Tuning a nanobody against a bacterial nucleotidyl transferase domain

The target is a polymerase nucleotidyl transferase domain-containing protein from Alphaproteobacteria. Its binding site spans helices, strands and loops, and mixes exposed phenylalanines with acidic side chains. The binder is a nanobody, numbered sequentially along its chain rather than by an antibody scheme.

Target sequence: MTRDELLVKLRELKPWLEEQGIVNVRLFGSYARDEAGPDSDVDLLVEVVKPLGFRFFGVERELGDRLGARVEMGTRDEMPRLLWKVVSRDAVNV

Starting nanobody: QVQLVESGGGLVQPGRSLRLSCAASGYIKFIREMAWYRQAPGKQRELVASILTSGETEYADSVKGRFTISRDNGKNTVYLQMNSLKPEDTAVYYCNVNGRDYWGQGTQVTVSS

The two are predicted to dock like this:
Amino acid sequence: MTRDELLVKLRELKPWLEEQGIVNVRLFGSYARDEAGPDSDVDLLVEVVKPLGFRFFGVERELGDRLGARVEMGTRDEMPRLLWKVVSRDAVNV
Amino acid sequence: QVQLVESGGGLVQPGRSLRLSCAASGYIKFIREMAWYRQAPGKQRELVASILTSGETEYADSVKGRFTISRDNGKNTVYLQMNSLKPEDTAVYYCNVNGRDYWGQGTQVTVSS
Repeated sequence: MTRDELLVKLRELKPWLEEQGIVNVRLFGSYARDEAGPDSDVDLLVEVVKPLGFRFFGVERELGDRLGARVEMGTRDEMPRLLWKVVSRDAVNV
Repeated sequence: QVQLVESGGGLVQPGRSLRLSCAASGYIKFIREMAWYRQAPGKQRELVASILTSGETEYADSVKGRFTISRDNGKNTVYLQMNSLKPEDTAVYYCNVNGRDYWGQGTQVTVSS
């Protein structure tokens, strides 16, 4: 799956993510650089505006199932500061 | 690759306390949840306690009021304070990050007279 194909799928799923309380989705990592291989994760930086608590991991799994790829999703506060500097430059808005 | 190192296990008498530590290192994109699981011989691995980055916690019913999970501010370290230990707490205790298939080697806790 290419970067642009992934972005189309993510944008189609955006209303569903918003229903879960997940907004401001940005793609980063190998998919954002169009360098993804068969085992690459879909790396997503998001904001959470509704309390999900432990349900966050269920949403991440369901998103992965809908995309047909492994998803790693998290917020800025969960990201190491040095990685944030790299990610914030190269992330692609969904 | 992620490395998880558990420590603090041992052999103790019933009613005593232990404090487990786990340090996470390596390339980690997010730390959303850190958790302790345990596995006794012949049993499935079970959640003992977990803590989110928000500070929200979850405990197995069997340990509520006796065990406390905490994490170090600014470090990738999670702790499990285990008070009033019982023989039933005997297990290998494993640290986990984000519910992923990254597991440490575990630390043995044995509670016996």

At the start, the nanobody's CDR1 loop lies across the target's strands, CDR2 gathers around the target's helical Phe54, and CDR3 reaches the target's Glu60 and Glu72. Every structure and binding outcome here is computed, and none is measured. Each variant is built on and compared with the parent, the best design so far, and all substitutions are in the binder.

We begin with I28V and S50N. The binder's Ile28 grazes the target's Pro80 and Leu83, and its Ser50 rests on the target's Phe54. Our calculations indicate that the pair is neutral toward complex formation, so the parent stays. Both new residues keep the old contacts, and although a few others slip, these modest changes in size seem tolerated.

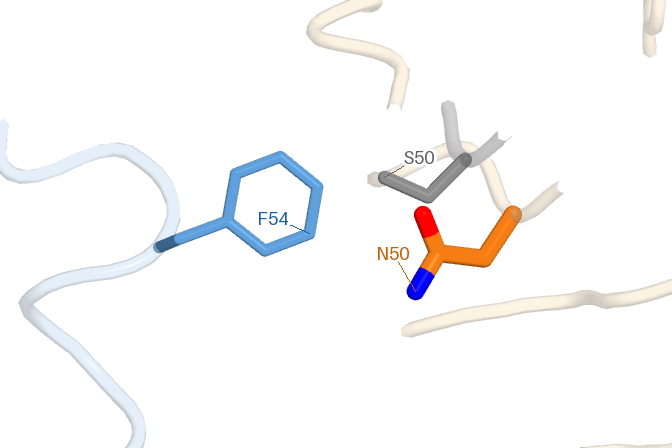
S50N beside the target's Phe54, with the old side chain in gray, the new one in orange and target residues in blue. Each close-up shows one of several predicted models, with close polar atoms joined by dashes; the discussion ignores those that don't recur across predictions.

S50A removes the hydroxyl from that same serine against the target's Phe54. It is predicted to have a neutral influence on binding and is not kept. Alanine still touches the ring, which suggests that the hydroxyl contributes little.

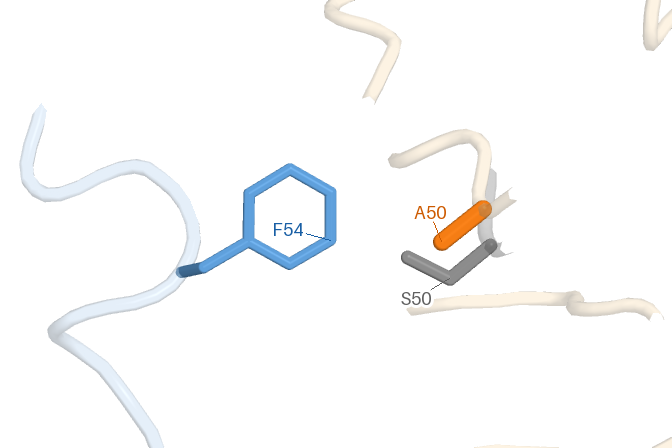
S50A next to the target's Phe54.

F30N replaces a CDR1 ring nestled among the target's Phe28, Leu45, Glu72, Met73, Gly74, Glu78 and Met79. With this substitution, the complex is expected to form less readily. The variant has no reliable docked position, probably because a small polar amide cannot fill a largely hydrophobic pocket.

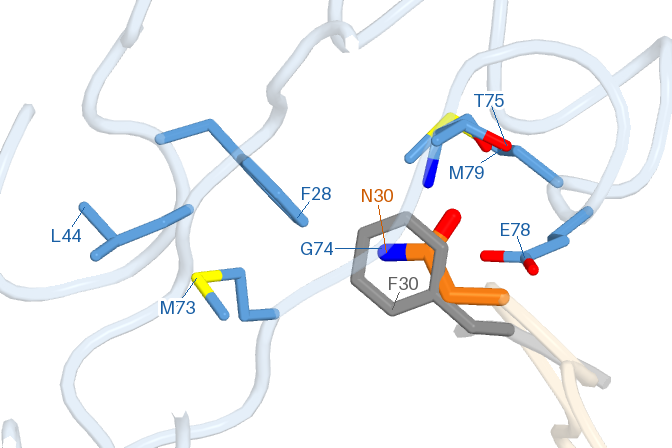
F30N laid onto the parent's pose, among the target's Phe28, Met73, Gly74 and Met79.

K29H comes paired with L52E. The binder's Lys29 forms salt bridges with the target's Asp41, Asp43 and Glu72, while its Leu52 lies on the target's Gly53, Phe54 and Phe57. This variant underperforms the parent in predicted binding, and its placement is uncertain. Removing a positive charge from an acidic cluster could be responsible, as could putting a carboxylate on aromatic rings.

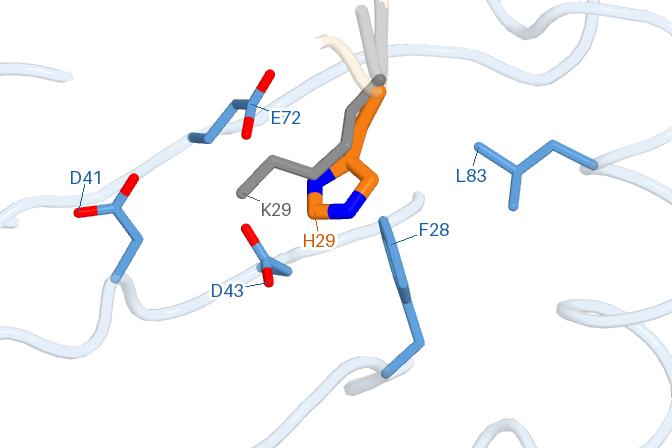
K29H with the target's Asp41, Asp43 and Glu72.

S54V and G99L alter two binder residues with no consistent target contact, in CDR2 and CDR3. Our calculations indicate that together they favor complex formation, and this variant becomes the parent. Leu99 now reaches the target's Phe57, while the binder's Val54 still has no stable partner. Added hydrophobic cover on Phe57 is a plausible reason, though the binder's Leu52 leaves that ring and neither substitution is tested alone.

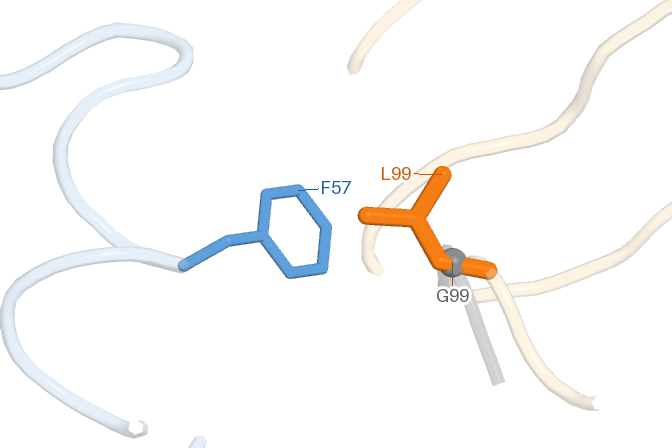
G99L beside the target's Phe57.

F30Y adds a hydroxyl to the binder's ring in the pocket by the target's Phe28 and Met79. It is predicted to strongly disfavor binding, and no dependable pose emerges. The pocket may have little room for an extra polar group, which is also costly to strip of water.

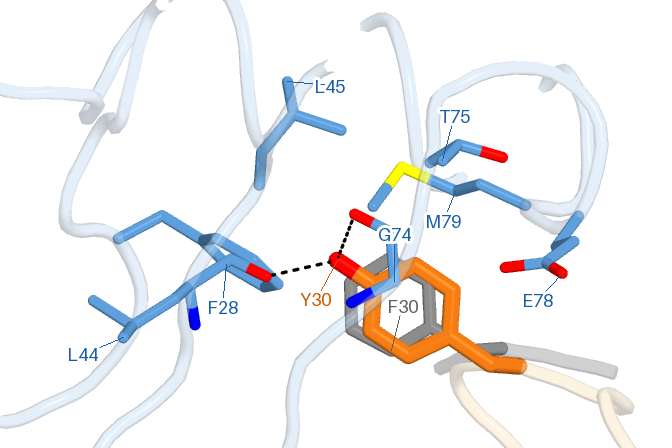
F30Y among the target's Phe28, Leu44, Leu45 and Met79.

S50K puts a long, charged side chain where the binder's serine meets the target's Phe54. If the binder takes this substitution, the modelled complex forms less readily and cannot be placed with confidence. Since asparagine and alanine are tolerated, lysine's length or charge is the likely problem.

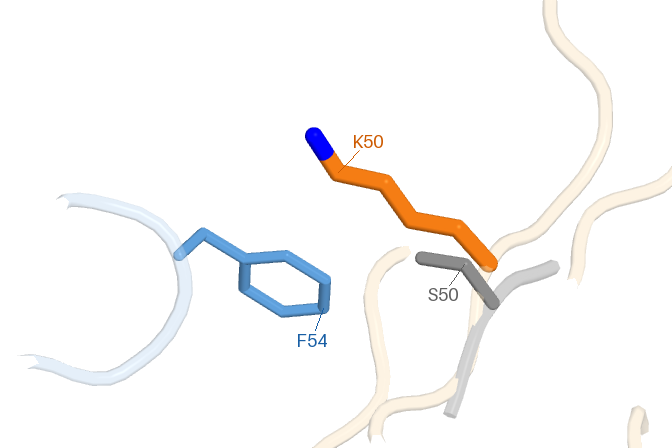
S50K next to the target's Phe54.

I28E and T57V change the binder's Ile28, which brushes the target's Pro80 and Leu83, and its Thr57, which has no regular contact. The variant's computed binding falls short of the parent's. Val57 stays out of the interface, but Glu28 sits close to the target's Glu72. Repulsion between the two acids is a reasonable, if unisolated, explanation.

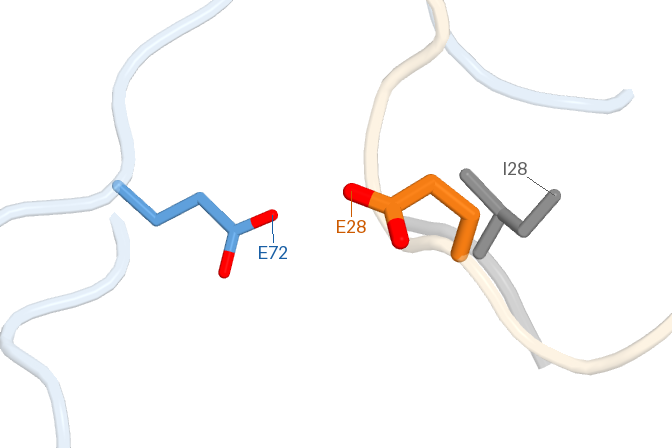
I28E and the target's Glu72.

R32K exchanges one positive residue for another in CDR1. Arg32 lies against the target's Phe56, Phe57 and Glu78, forms a salt bridge with Glu60 and hydrogen bonds to the Met73 backbone. Our calculations indicate that the substitution favors complex formation, so it is carried forward. Lysine keeps all these interactions, and the binder's Glu33 regains a contact with the target's Phe54. The slimmer side chain may fit more easily, but the contacts barely distinguish the two.

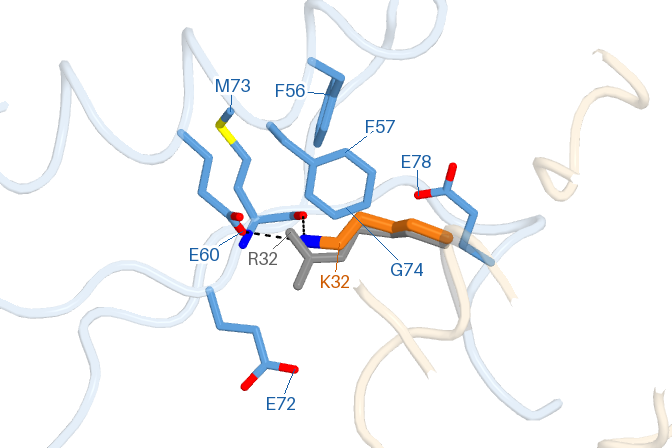
R32K among the target's Phe56, Phe57, Glu60, Met73 and Glu78.

N98P changes a CDR3 residue that only skims the target's Phe57. The prediction is that it heavily disfavors binding. Proline makes no lasting contact, the binder's Tyr27 loses the target's Leu83, and its Glu33 loses Phe57. New contacts appear around the target's Pro80 and Arg81, suggesting a shifted pose. Proline restricts the backbone and lacks an amide hydrogen, so it may distort the base of the loop.

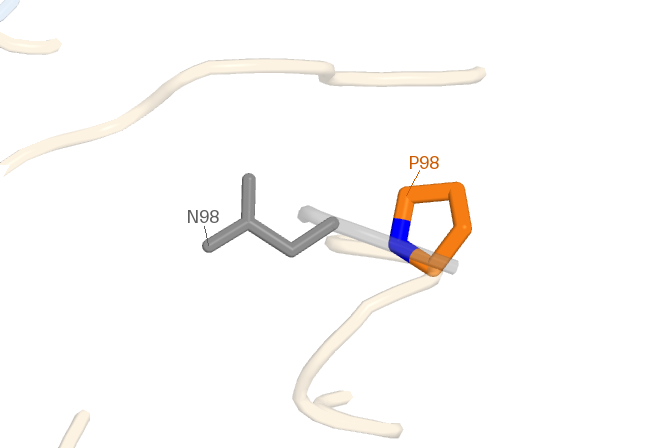
N98P, with the old binder laid onto the new pose and no target residue close enough to draw.

K32H replaces the binder's lysine that pairs with the target's Glu60. With histidine there, the complex is expected to form less readily. His32 keeps the aromatic contacts and the bond to the target's Met73 backbone, and adds a hydrogen bond to Glu78, but the salt bridge is gone. A shorter, mostly uncharged side chain apparently cannot make up for it.

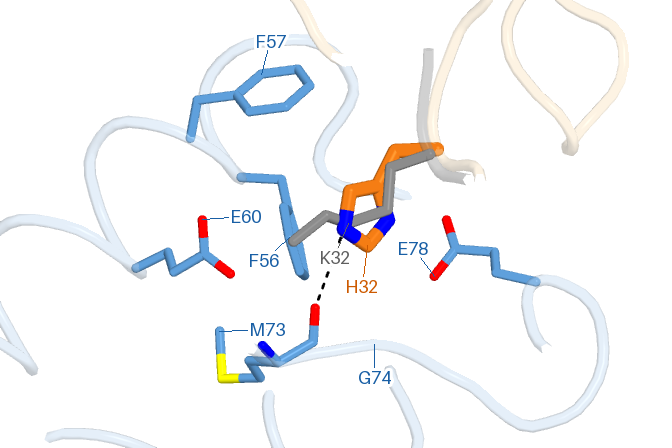
K32H with the target's Phe57, Glu60, Met73 and Glu78.

L52F enlarges the CDR2 residue resting on the target's Gly53 and Phe54. The variant outperforms the parent in predicted binding and takes its place. Phe52 has the same partners, while the binder's Thr53, Asn98 and Leu99 gain contacts with the target's Asp77, Phe57 and Phe54, respectively. Glycine leaves the backbone exposed, and a flat ring probably covers that surface better than a branched side chain.

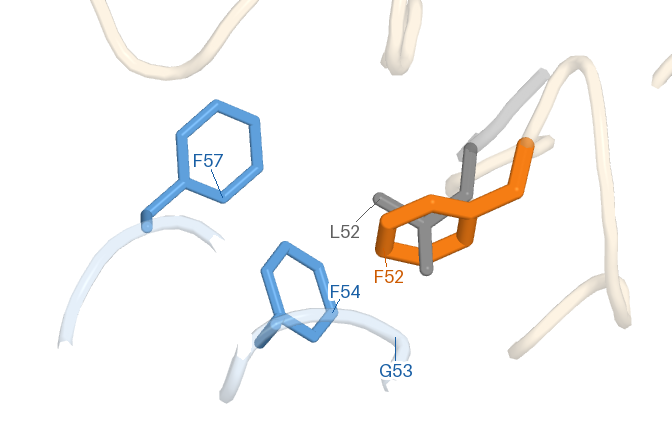
L52F beside the target's Gly53, Phe54 and Phe57.

I28F, E33M and S50A arrive together. The binder's Ile28 grazes the target's Pro80 and Leu83, its Glu33 lies on Phe54 and Phe57, and its Ser50 lightly touches Phe54. Our calculations indicate that the trio favors complex formation, and all three pass into the parent. The binder's Phe28 remains peripheral, Met33 keeps both rings, and Ala50 sits more firmly on the target's Phe54, joined by framework Leu47. Swapping a carboxylate for a hydrophobic chain should suit this aromatic patch, though no single substitution can take the credit.

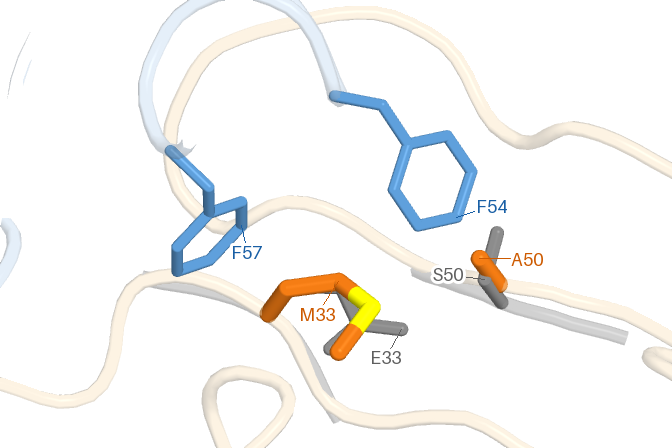
E33M and S50A with the target's Phe54 and Phe57.

Next come K29H, F30Y and V54K. The binder's Lys29 bridges the acidic cluster, its Phe30 fills the pocket, and its Val54 now touches the target's Pro51 and Glu78. The combination is predicted to strongly disfavor binding. His29 offers hydrogen bonds to the target's Asp43 and Glu72 in place of salt bridges, and Lys54 finds no steady partner. Tyr30 hydrogen bonds to the target's Leu44 backbone, but given its earlier result alone, it may still be part of the problem.

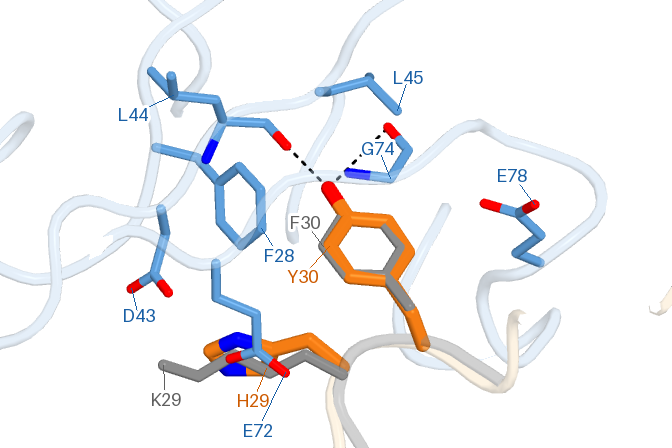
F30Y and K29H with the target's Phe28, Asp43, Leu44 and Glu72.

A50M, F52Y and T53V rework CDR2, where Ala50 touches the target's Phe54, Phe52 covers Gly53 and Phe54, and Thr53 meets Glu78. With all three, the modelled complex forms much less readily. Tyr52 adds a hydrogen bond to the target's Phe54 backbone and Val53 touches Asp77 and Glu78, but the binder's Met50, Met33, Leu47 and Glu58 are all out of contact with Phe54. Methionine may crowd this spot, as lysine may have, although the other substitutions could contribute.

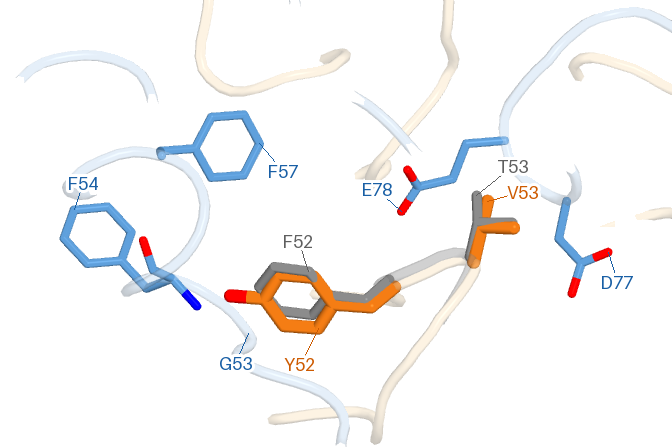
F52Y and T53V with the target's Gly53, Phe54, Asp77 and Glu78.

I31M alters a binder residue whose backbone hydrogen bonds to that of the target's Glu78. The variant's predicted binding parallels the parent's, and the parent stays. Methionine keeps the bond, as one would expect of an interaction that does not use the side chain.

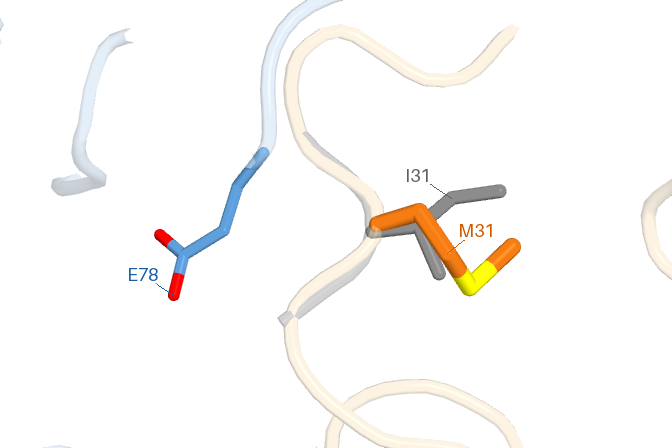
I31M beside the target's Glu78.

K32D reverses the charge of the binder's lysine that reaches the target's Glu60 and Met73 backbone. Our calculations indicate that it sharply disfavors complex formation. Aspartate loses both interactions and the contact with the target's Phe56, and it sits near the like-charged Glu78. Alongside arginine, lysine and histidine, this points to a need for reach and positive charge.

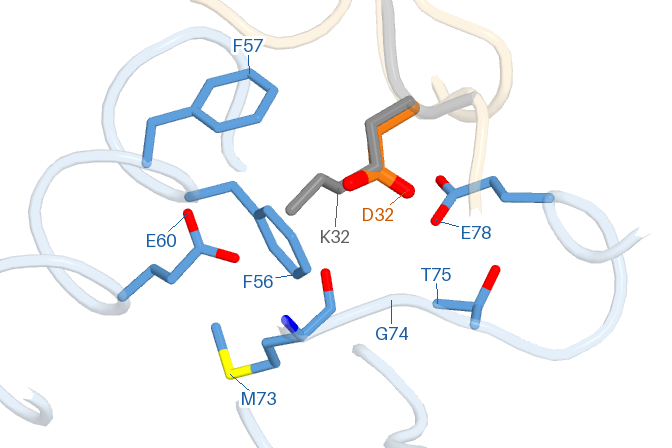
K32D among the target's Phe56, Phe57, Glu60, Met73 and Glu78.

F52L returns leucine to the binder position over the target's Gly53 and Phe54. It is predicted to disfavor binding by a wide margin. Leucine touches the same two residues, but the binder's Leu47 loses the target's Phe54, and its Val54 loses Pro51 and Glu78. The ring therefore seems to help seat its neighbors too.

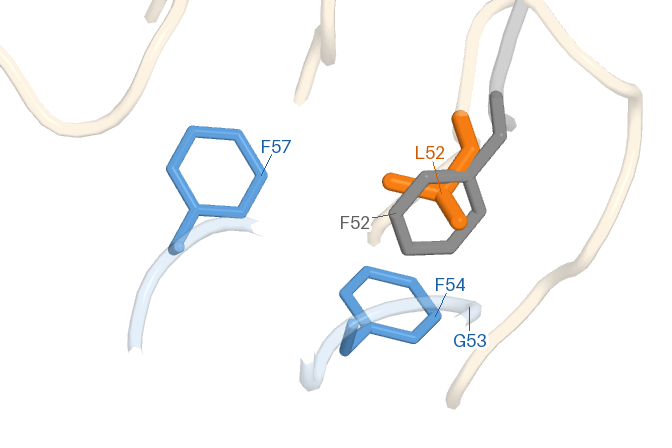
F52L with the target's Gly53, Phe54 and Phe57.

The best design overall carries I28F, R32K, E33M, S50A, L52F, S54V and G99L. Its predicted binding is far better than the starting nanobody's, and its interface is modelled with confidence.

Final nanobody: QVQLVESGGGLVQPGRSLRLSCAASGYFKFIKMMAWYRQAPGKQRELVAAIFTVGETEYADSVKGRFTISRDNGKNTVYLQMNSLKPEDTAVYYCNVNLRDYWGQGTQVTVSS

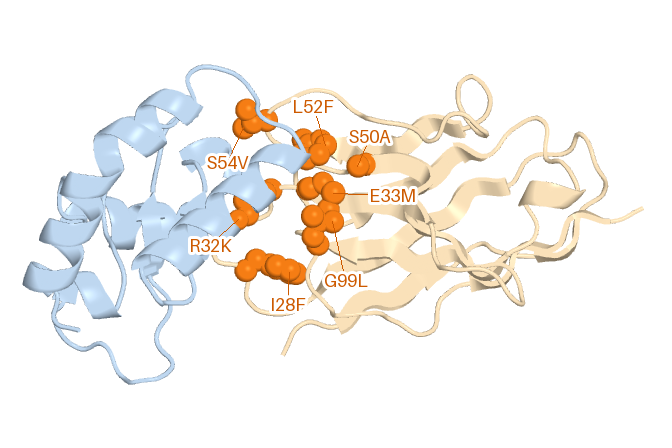
The whole final complex, with the target in pale blue, the binder in pale orange and side chains that differ from the start as orange spheres.

For this target, the predictions favor a CDR1 with phenylalanine at binder position 30 to fill the pocket, flanked by positive charges. Lysine at 32, preferred over arginine, reaches the target's Glu60 and Met73 backbone. Lysine at 29 complements the target's Asp41, Asp43 and Glu72, though it is only ever replaced alongside other substitutions. Position 31 contributes through its backbone and accepts isoleucine or methionine.

Around the target's Gly53, Phe54 and Phe57, the predictions favor hydrophobic cover: phenylalanine at binder position 52, a small residue at 50 and, on evidence from combined substitutions, methionine at 33 and leucine at 99. They argue against asparagine or tyrosine at 30, histidine or aspartate at 32, long side chains at 50, proline at 98 and probably an acid at 28. In these variants, a new hydrogen bond does not make up for lost salt bridges or disturbed packing.